Interviewer: The target is a ketosteroid isomerase-like protein from Cyclobacteriaceae: MKNSIFLLLLLSIAGCATESRYTQQSAEIDSIKAAIGHYVNGDWDAYSANYADGATIFFNATEENPATVAETIAAQKLSIEPLSTYSFDRDKEDLEMVVTDEGETWVNYWGTWKGTLAATGEEFVIPVHLTYQFVDGKVVKAYGYWNNTAIQMALMELQEASEMAAMETSE

The starting binder is a nanobody: QVQLVESGGGLVQPRGSLRLSCAASGFFISNYIMSWYRQAPGKEREMVSTIDSSDGSTNYSDSVKGRFTISRDNAKNTVYLHMNSLKPEDTAVYYCNAFTMWDNPWGQGTQVTVSS

Backbone model:
Amino acid sequence: MKNSIFLLLLLSIAGCATESRYTQQSAEIDSIKAAIGHYVNGDWDAYSANYADGATIFFNATEENPATVAETIAAQKLSIEPLSTYSFDRDKEDLEMVVTDEGETWVNYWGTWKGTLAATGEEFVIPVHLTYQFVDGKVVKAYGYWNNTAIQMALMELQEASEMAAMETSE
Amino acid sequence: QVQLVESGGGLVQPRGSLRLSCAASGFFISNYIMSWYRQAPGKEREMVSTIDSSDGSTNYSDSVKGRFTISRDNAKNTVYLHMNSLKPEDTAVYYCNAFTMWDNPWGQGTQVTVSS
Repeated sequence: MKNSIFLLLLLSIAGCATESRYTQQSAEIDSIKAAIGHYVNGDWDAYSANYADGATIFFNATEENPATVAETIAAQKLSIEPLSTYSFDRDKEDLEMVVTDEGETWVNYWGTWKGTLAATGEEFVIPVHLTYQFVDGKVVKAYGYWNNTAIQMALMELQEASEMAAMETSE
Repeated sequence: QVQLVESGGGLVQPRGSLRLSCAASGFFISNYIMSWYRQAPGKEREMVSTIDSSDGSTNYSDSVKGRFTISRDNAKNTVYLHMNSLKPEDTAVYYCNAFTMWDNPWGQGTQVTVSS
């Protein structure tokens, strides 16, 4: 009697949750976790394999300024050159997958990027939000948002110092 | 402060030539993807040419291939657009752009007018 009642309650709970359009576990989520690892390790071929041909990327960009996967990888490579270390905090990342009313699959990522400027040893901690539309297991569209102000100002100061040193040596 | 300053625009005859310059300050152009864009009145801004500093490759829109050449001089921190065989359709404001994950600055543009 008690086991039969418990079984009926479990079936009721399972039936109520059968058509969720939200999850925190999926193959698409695993693909984004892997892509972040590929970025950190500099595995750019593996990084690009997550993207469909013709994918459009909007990292801190307006809709008028899409980037290709190739352009994004090139920009990422250039962006890490002045750094002695860079990483994402894998212990504190949050990911979710949603299916919209129109049937689109989106993975959302919240995490923290950390980097160290090689020339000064200055550390930067940047909260990052990324979102990805998946079709047939590949990213077709990506958006990213983060605040670059501190690292942009630090890089500008390094370049200005280099220009001033060059002028002094040419006197 | 980060700045891109275009120069070299002007009025030119059809089939003429012009060289645009984009002088950068506050960053090293060798650390950026450098591009030229243009915008004609009433039209959307379009890519003209890009130089990818990660592998040195260049790219051009179909409308300018074989006529325009992008180049850079890292010592002068300057990007160039050499424009040959100019057409009235090339009339636009030309913008310099620099791109990394940390910054995406734009110049204020230089006017190129090809007389009809």

Where do they meet?

Designer: Mostly along target helices spanning Glu71 to Glu81 and Ile151 to Ser162. In the binder's CDR3 loop, Met101 and Trp102 lie against aromatic and aliphatic side chains and make backbone hydrogen bonds, while CDR1 touches both helices. Numbering is sequential along each chain, not an antibody scheme. All structures and binding effects here are computed from modelled interfaces, not measured.

Interviewer: True or false: Asp52→Arg with Trp102→Tyr would boost the binder's predicted affinity.

Designer: False; predicted affinity drops sharply, and no reliable pose emerges. Asp52 in CDR2 only grazes target Ala74, but Trp102 rests against target Trp113, Ile151 and Leu155. Tyrosine may cover that patch poorly, though either edit could be responsible.

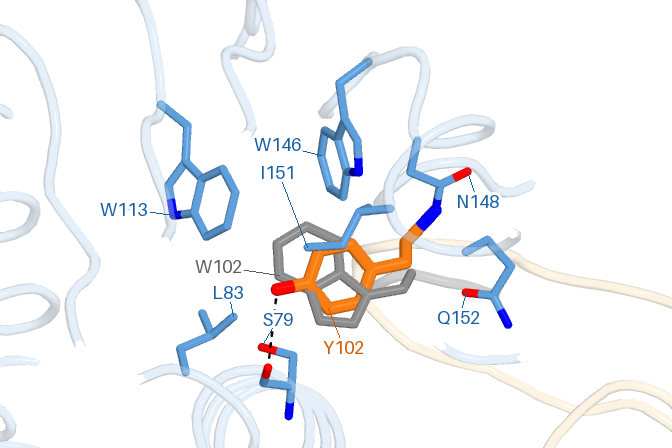
Trp102→Tyr, with the old side chain gray, the new one orange, and target residues including Trp113 and Ile151 blue. Each close-up shows one of several predicted models, with close polar atoms joined by dashes; the description keeps to bonds found in a majority of the models.

Interviewer: Which direction does binding move with Phe28→Leu and Asp103→Asn?

Designer: Steeply downward, in the prediction. Phe28 in CDR1 touches target Gln159 and Ser162, and Asp103 in CDR3 hydrogen-bonds to target Gln152. A ring and a charge go together, and without a dependable pose the cause stays open.

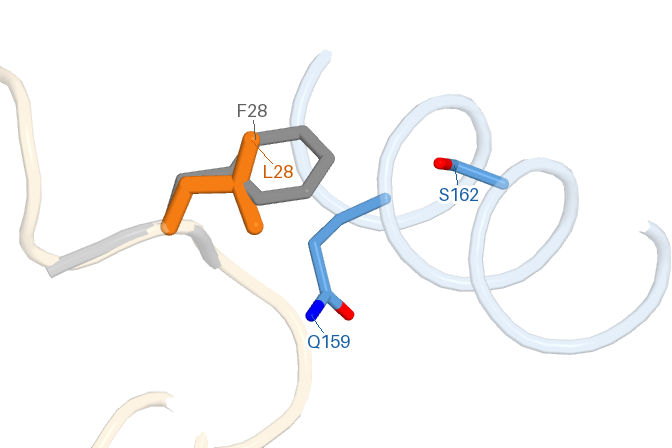
Phe28→Leu, overlaid on the earlier pose, beside target Gln159 and Ser162.

Interviewer: What happens if we go with Ser54→Arg and Trp102→Val?

Designer: Predicted binding gets much weaker, with no trustworthy placement. Ser54 in CDR2 merely brushes target Leu78, so I suspect the loss of tryptophan's broad ring and its hydrogen bond to the target's Ser79 backbone.

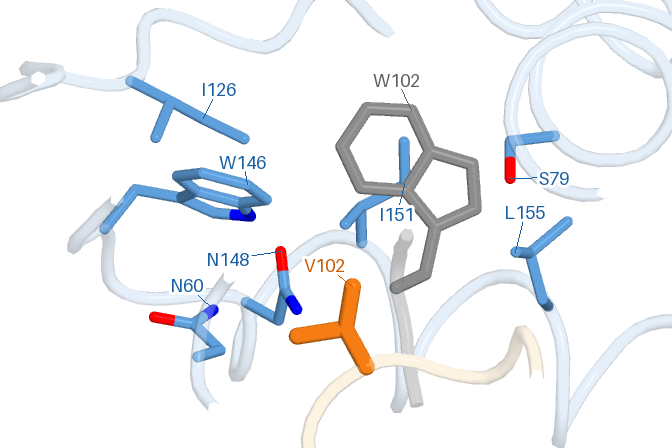
Trp102→Val, overlaid on the earlier pose, near target Ser79, Ile151 and Leu155.

Interviewer: True or false: Ile33→Val with Asp52→Gly would help.

Designer: False; computed affinity falls a long way, and the pose is uncertain. Ile33 in CDR1 sits against target Glu71, Ala74, Ala75 and Leu78. Valine offers less surface and glycine may loosen CDR2, but this round cannot separate them.

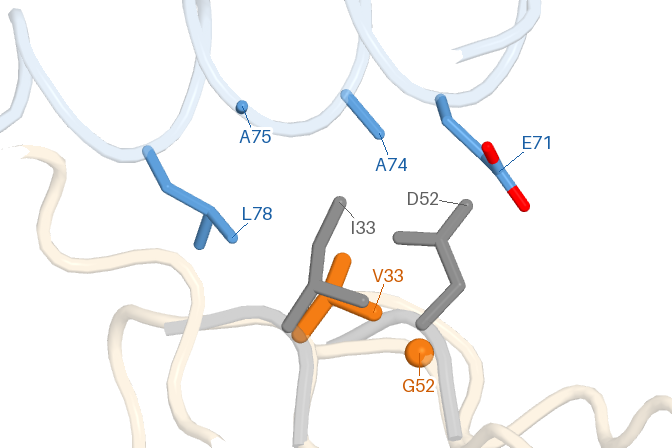
Ile33→Val and Asp52→Gly, overlaid on the earlier pose, near target Glu71, Ala74 and Leu78.

Interviewer: Which way does binding move with Phe28→Leu and Asp103→Leu?

Designer: Downward, as modelled, again without a settled pose. Leucine cannot reproduce aspartate's hydrogen bond to target Gln152, but losing the ring beside target Gln159 could also explain it.

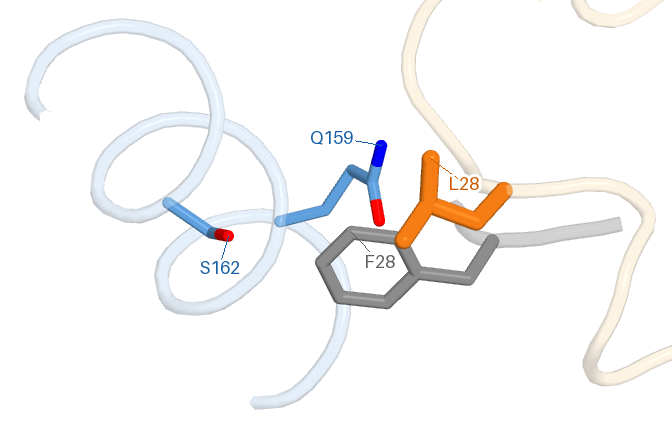
Phe28→Leu beside target Gln159 and Ser162.

Interviewer: What happens with Asn31→Phe and Phe99→Lys?

Designer: Binding is predicted to weaken greatly, and the new contacts are unclear. Asn31 in CDR1 hardly reaches target Leu78 and Glu81, whereas Phe99 in CDR3 covers target Ala67 and Ala75. Those nonpolar side chains probably suit a charged lysine poorly.

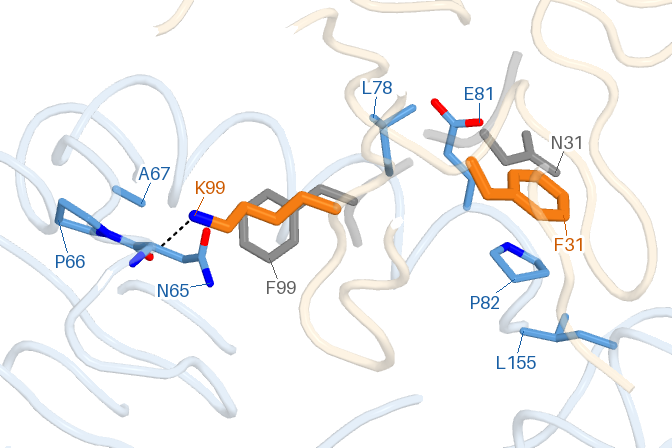
Phe99→Lys and Asn31→Phe with target Ala67, Leu78, Glu81 and Pro82.

Interviewer: True or false: Asp103→Tyr alone would raise predicted affinity.

Designer: False; the prediction falls sharply, with no credible pose. A bulky ring may not fit where aspartate meets target Gln152.

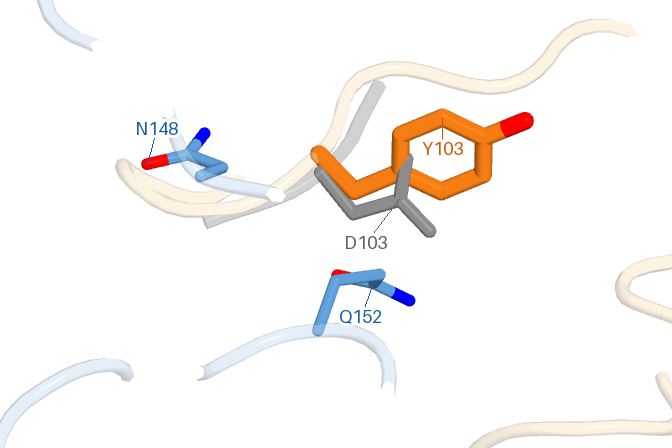
Asp103→Tyr near target Asn148 and Gln152.

Interviewer: Which direction with Met101→Phe and Trp102→Phe?

Designer: Far downward in predicted binding, and the placement is unresolved. Met101 nestles among target Phe59, Ala75, Gln76, Ser79 and Trp146, where a rigid ring may fit worse than a flexible chain. Phenylalanine at 102 also lacks tryptophan's hydrogen-bond donor.

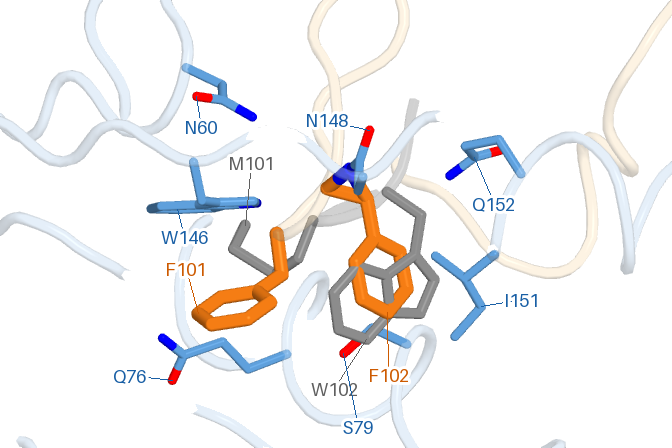
Met101→Phe and Trp102→Phe near target Gln76, Ser79 and Trp146.

Interviewer: What happens if we go with Ile33→Leu and Ser54→Lys?

Designer: Predicted binding improves, and this replaces the starting sequence as the working design. Leu33 keeps target Glu71 and Ala74 but gives up Ala75 and Leu78. Lys54 forms a salt bridge with target Glu81, which serine cannot. That pairing plausibly helps, although neither edit is isolated.

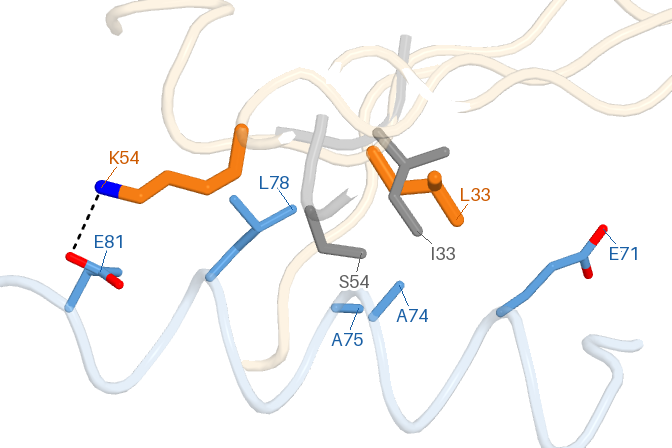
Ile33→Leu and Ser54→Lys with target Glu71, Ala74 and Glu81.

Interviewer: True or false: Met101→Phe with Trp102→Phe would help this new working design.

Designer: False; expected affinity again plunges, with no reliable pose. The original pair's fit around target Ser79 and Trp146 seems to matter here too.

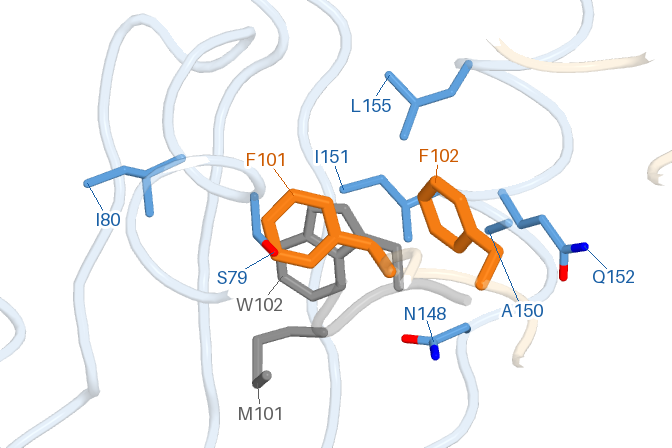
Trp102→Phe and Met101→Phe, overlaid on the earlier pose, near target Ser79, Asn148 and Ile151.

Interviewer: Where does binding move with Asn31→Ser and Leu33→Glu?

Designer: Sharply downward, by prediction, and the pose is doubtful. Asn31 only skims target Leu78, but Leu33 lies against target Glu71, so a glutamate there could bring like charges together.

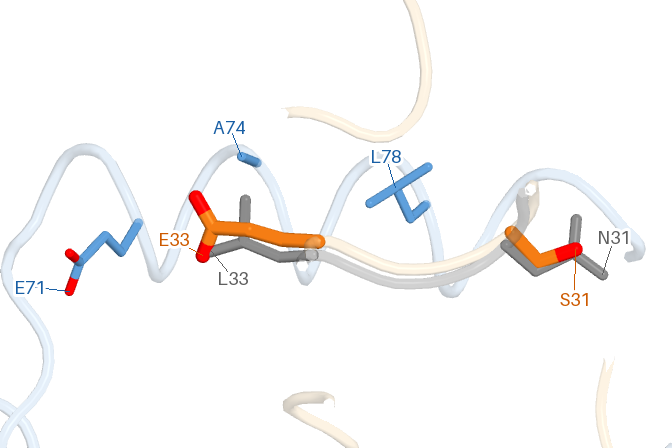
Leu33→Glu and Asn31→Ser, overlaid on the earlier pose, near target Glu71, Ala74 and Leu78.

Interviewer: What happens with Thr100→Ser?

Designer: Modelled binding improves greatly, and Ser100 joins the working design. Either residue makes only glancing contact with target Ala75 and Ser79, so local contacts don't explain it. Elsewhere, binder Gln1 gains a backbone hydrogen bond to target Glu160, Phe28 reaches target Leu158, and Asn31 meets target Pro82, while Trp106 leaves target Asn65. Removing a methyl group from CDR3 may let the binder settle differently.

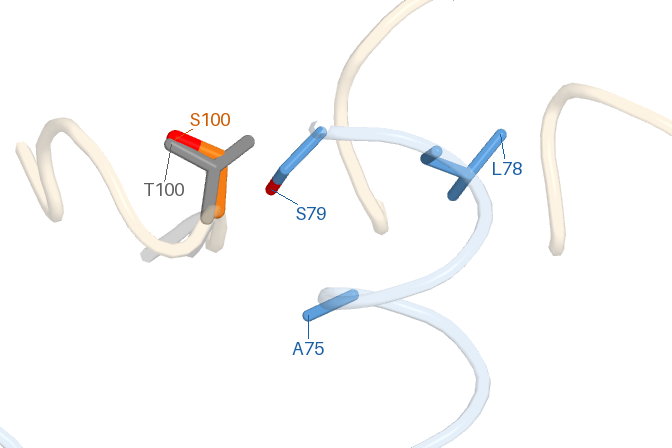
Thr100→Ser near target Ala75, Leu78 and Ser79.

Interviewer: True or false: Phe99→Trp would boost predicted affinity.

Designer: False; it is predicted to go down. The larger ring keeps target Ala67, Glu71 and Ala75 and adds Thr72, but binder Asn31 loses target Pro82 and Leu33 loses target Ala74. The extra bulk may displace CDR1.

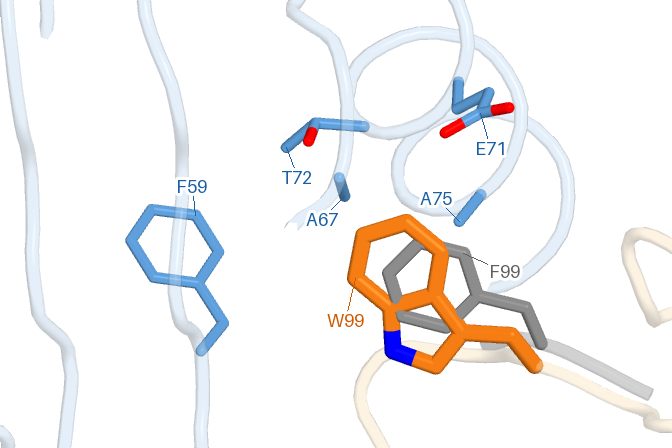
Phe99→Trp among target Ala67, Glu71, Thr72 and Ala75.

Interviewer: Which direction with Ser100→Arg?

Designer: Far downward in computed binding, without a dependable pose. Since serine also beats threonine, space beside target Ala75 and Ser79 is probably tight.

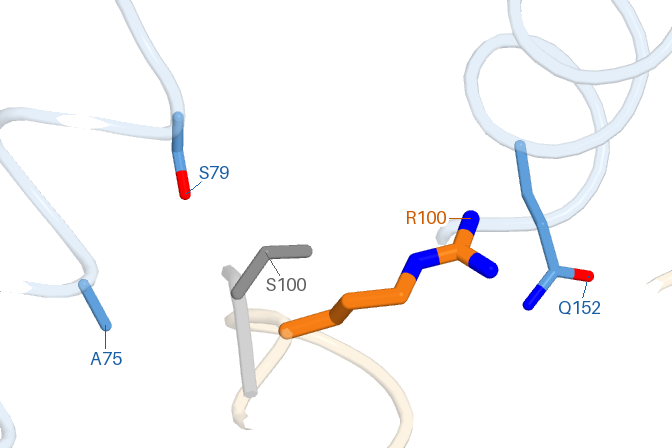
Ser100→Arg, overlaid on the earlier pose, near target Ala75, Ser79 and Gln152.

Interviewer: What happens with Phe28→Trp and Lys54→Tyr?

Designer: Predicted binding gets much weaker. Trp28 touches the same target residues as before: Leu158, Gln159 and Ser162. Tyr54 trades the salt bridge with target Glu81 for contact with Leu78, and binder Asn31 slips off target Pro82. The lost charge pair is a likely contributor, though tryptophan may share the blame.

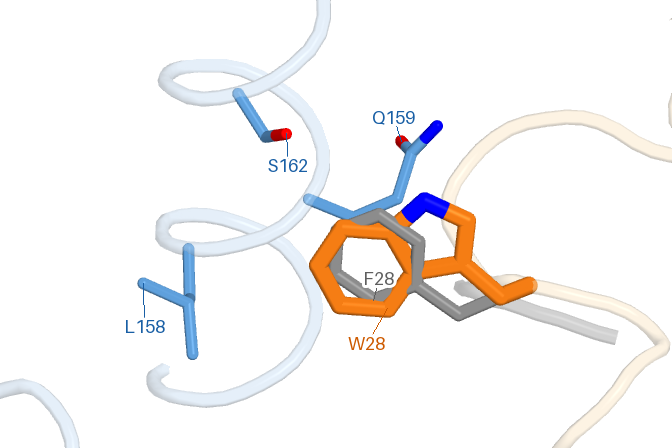
Phe28→Trp beside target Leu158, Gln159 and Ser162.

Interviewer: True or false: Asn31→Ser alone would help.

Designer: False; modelled affinity goes down. Serine loses target Pro82 and only brushes Leu78 and Ser79, while binder Gln1 loses its bond to target Glu160. Serine may simply be too short.

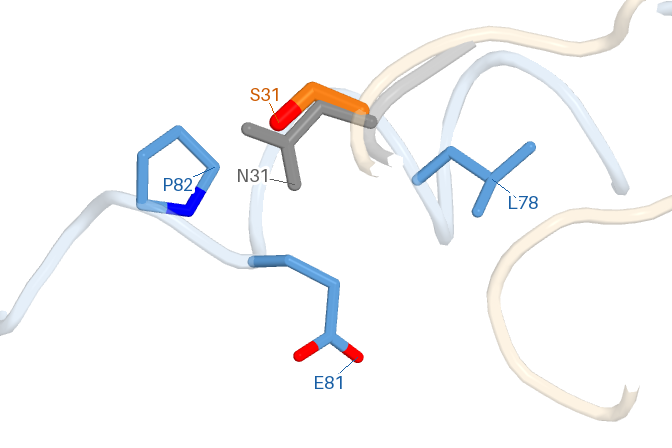
Asn31→Ser near target Leu78, Glu81 and Pro82.

Interviewer: Which way with Ser30→Arg and Tyr32→Trp?

Designer: Downward, in the prediction. Both CDR1 positions scarcely reach target Leu78 before or after, so the contacts offer no explanation.

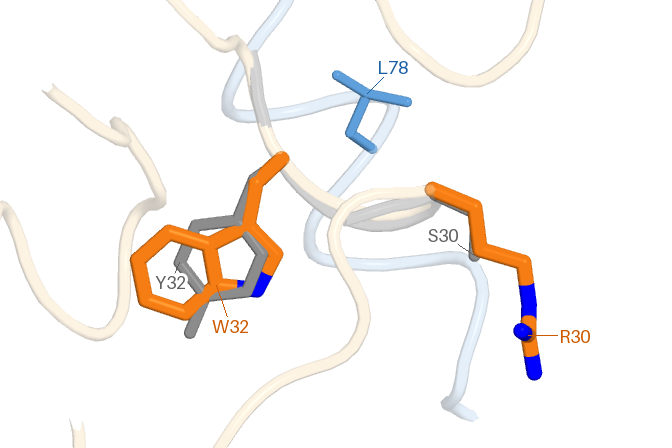
Ser30→Arg and Tyr32→Trp near target Leu78.

Interviewer: What happens if we go with Asn31→Phe and Asp103→Gly?

Designer: Predicted binding improves, and both enter the working design. Phe31 lies against target Glu81 as well as Pro82, and aromatic rings often pair well with proline. Gly103 gives up the hydrogen bond to target Gln152, which binder Val2 now touches. Either edit could supply the gain, but the result suggests that Lys99 is the trouble in the earlier Phe31 pairing.

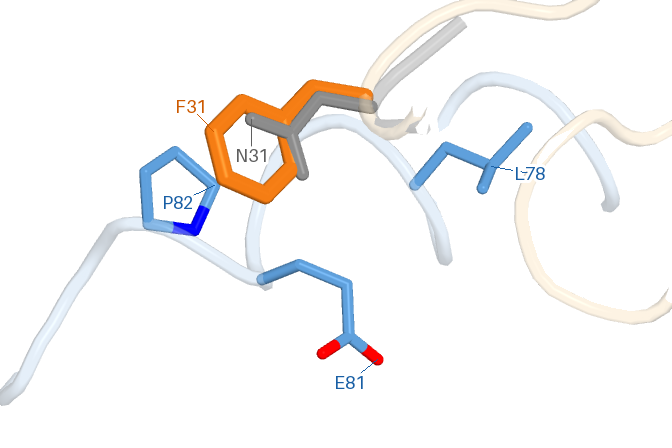
Asn31→Phe near target Leu78, Glu81 and Pro82.

Interviewer: Which design comes out best overall?

Designer: That one, carrying Asn31→Phe, Ile33→Leu, Ser54→Lys, Thr100→Ser and Asp103→Gly. It is predicted to bind far better than the start, with a confidently modelled interface: QVQLVESGGGLVQPRGSLRLSCAASGFFISFYLMSWYRQAPGKEREMVSTIDSKDGSTNYSDSVKGRFTISRDNAKNTVYLHMNSLKPEDTAVYYCNAFSMWGNPWGQGTQVTVSS

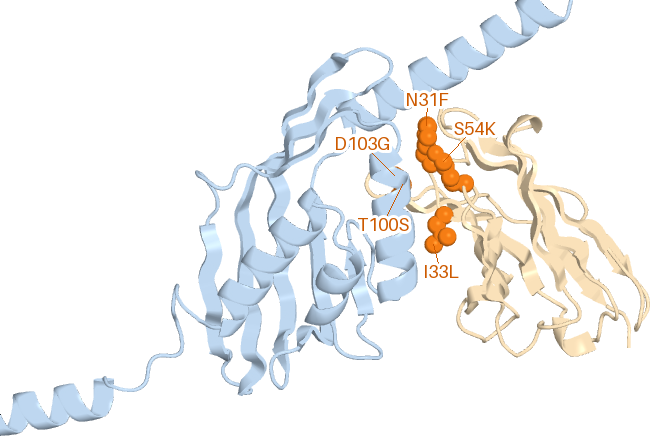
The final complex, with the target pale blue, the binder pale orange and side chains that differ from the start as orange spheres.

Interviewer: So what does this target want from a binder?

Designer: The predictions favor a CDR3 core of flexible Met101 against target Phe59 and Trp146, and broad Trp102 against target Trp113, Ile151 and Leu155, both hydrogen-bonded to target Ser79. Beside them, they prefer phenylalanine at binder position 99 and a small serine at 100.

Around that core they favor Phe28 along the target's Leu158 to Ser162 stretch, Phe31 over target Pro82, nonpolar Leu33 by target Ala74, positive Lys54 opposite target Glu81, and little bulk at binder position 103. These preferences are less certain, since they rest mostly on paired edits.

On the binder, they argue against replacing Met101 or Trp102, enlarging 99 or 100, shortening 31 to serine, or putting tyrosine at 103, and probably against lysine at 99 or an acid at 33.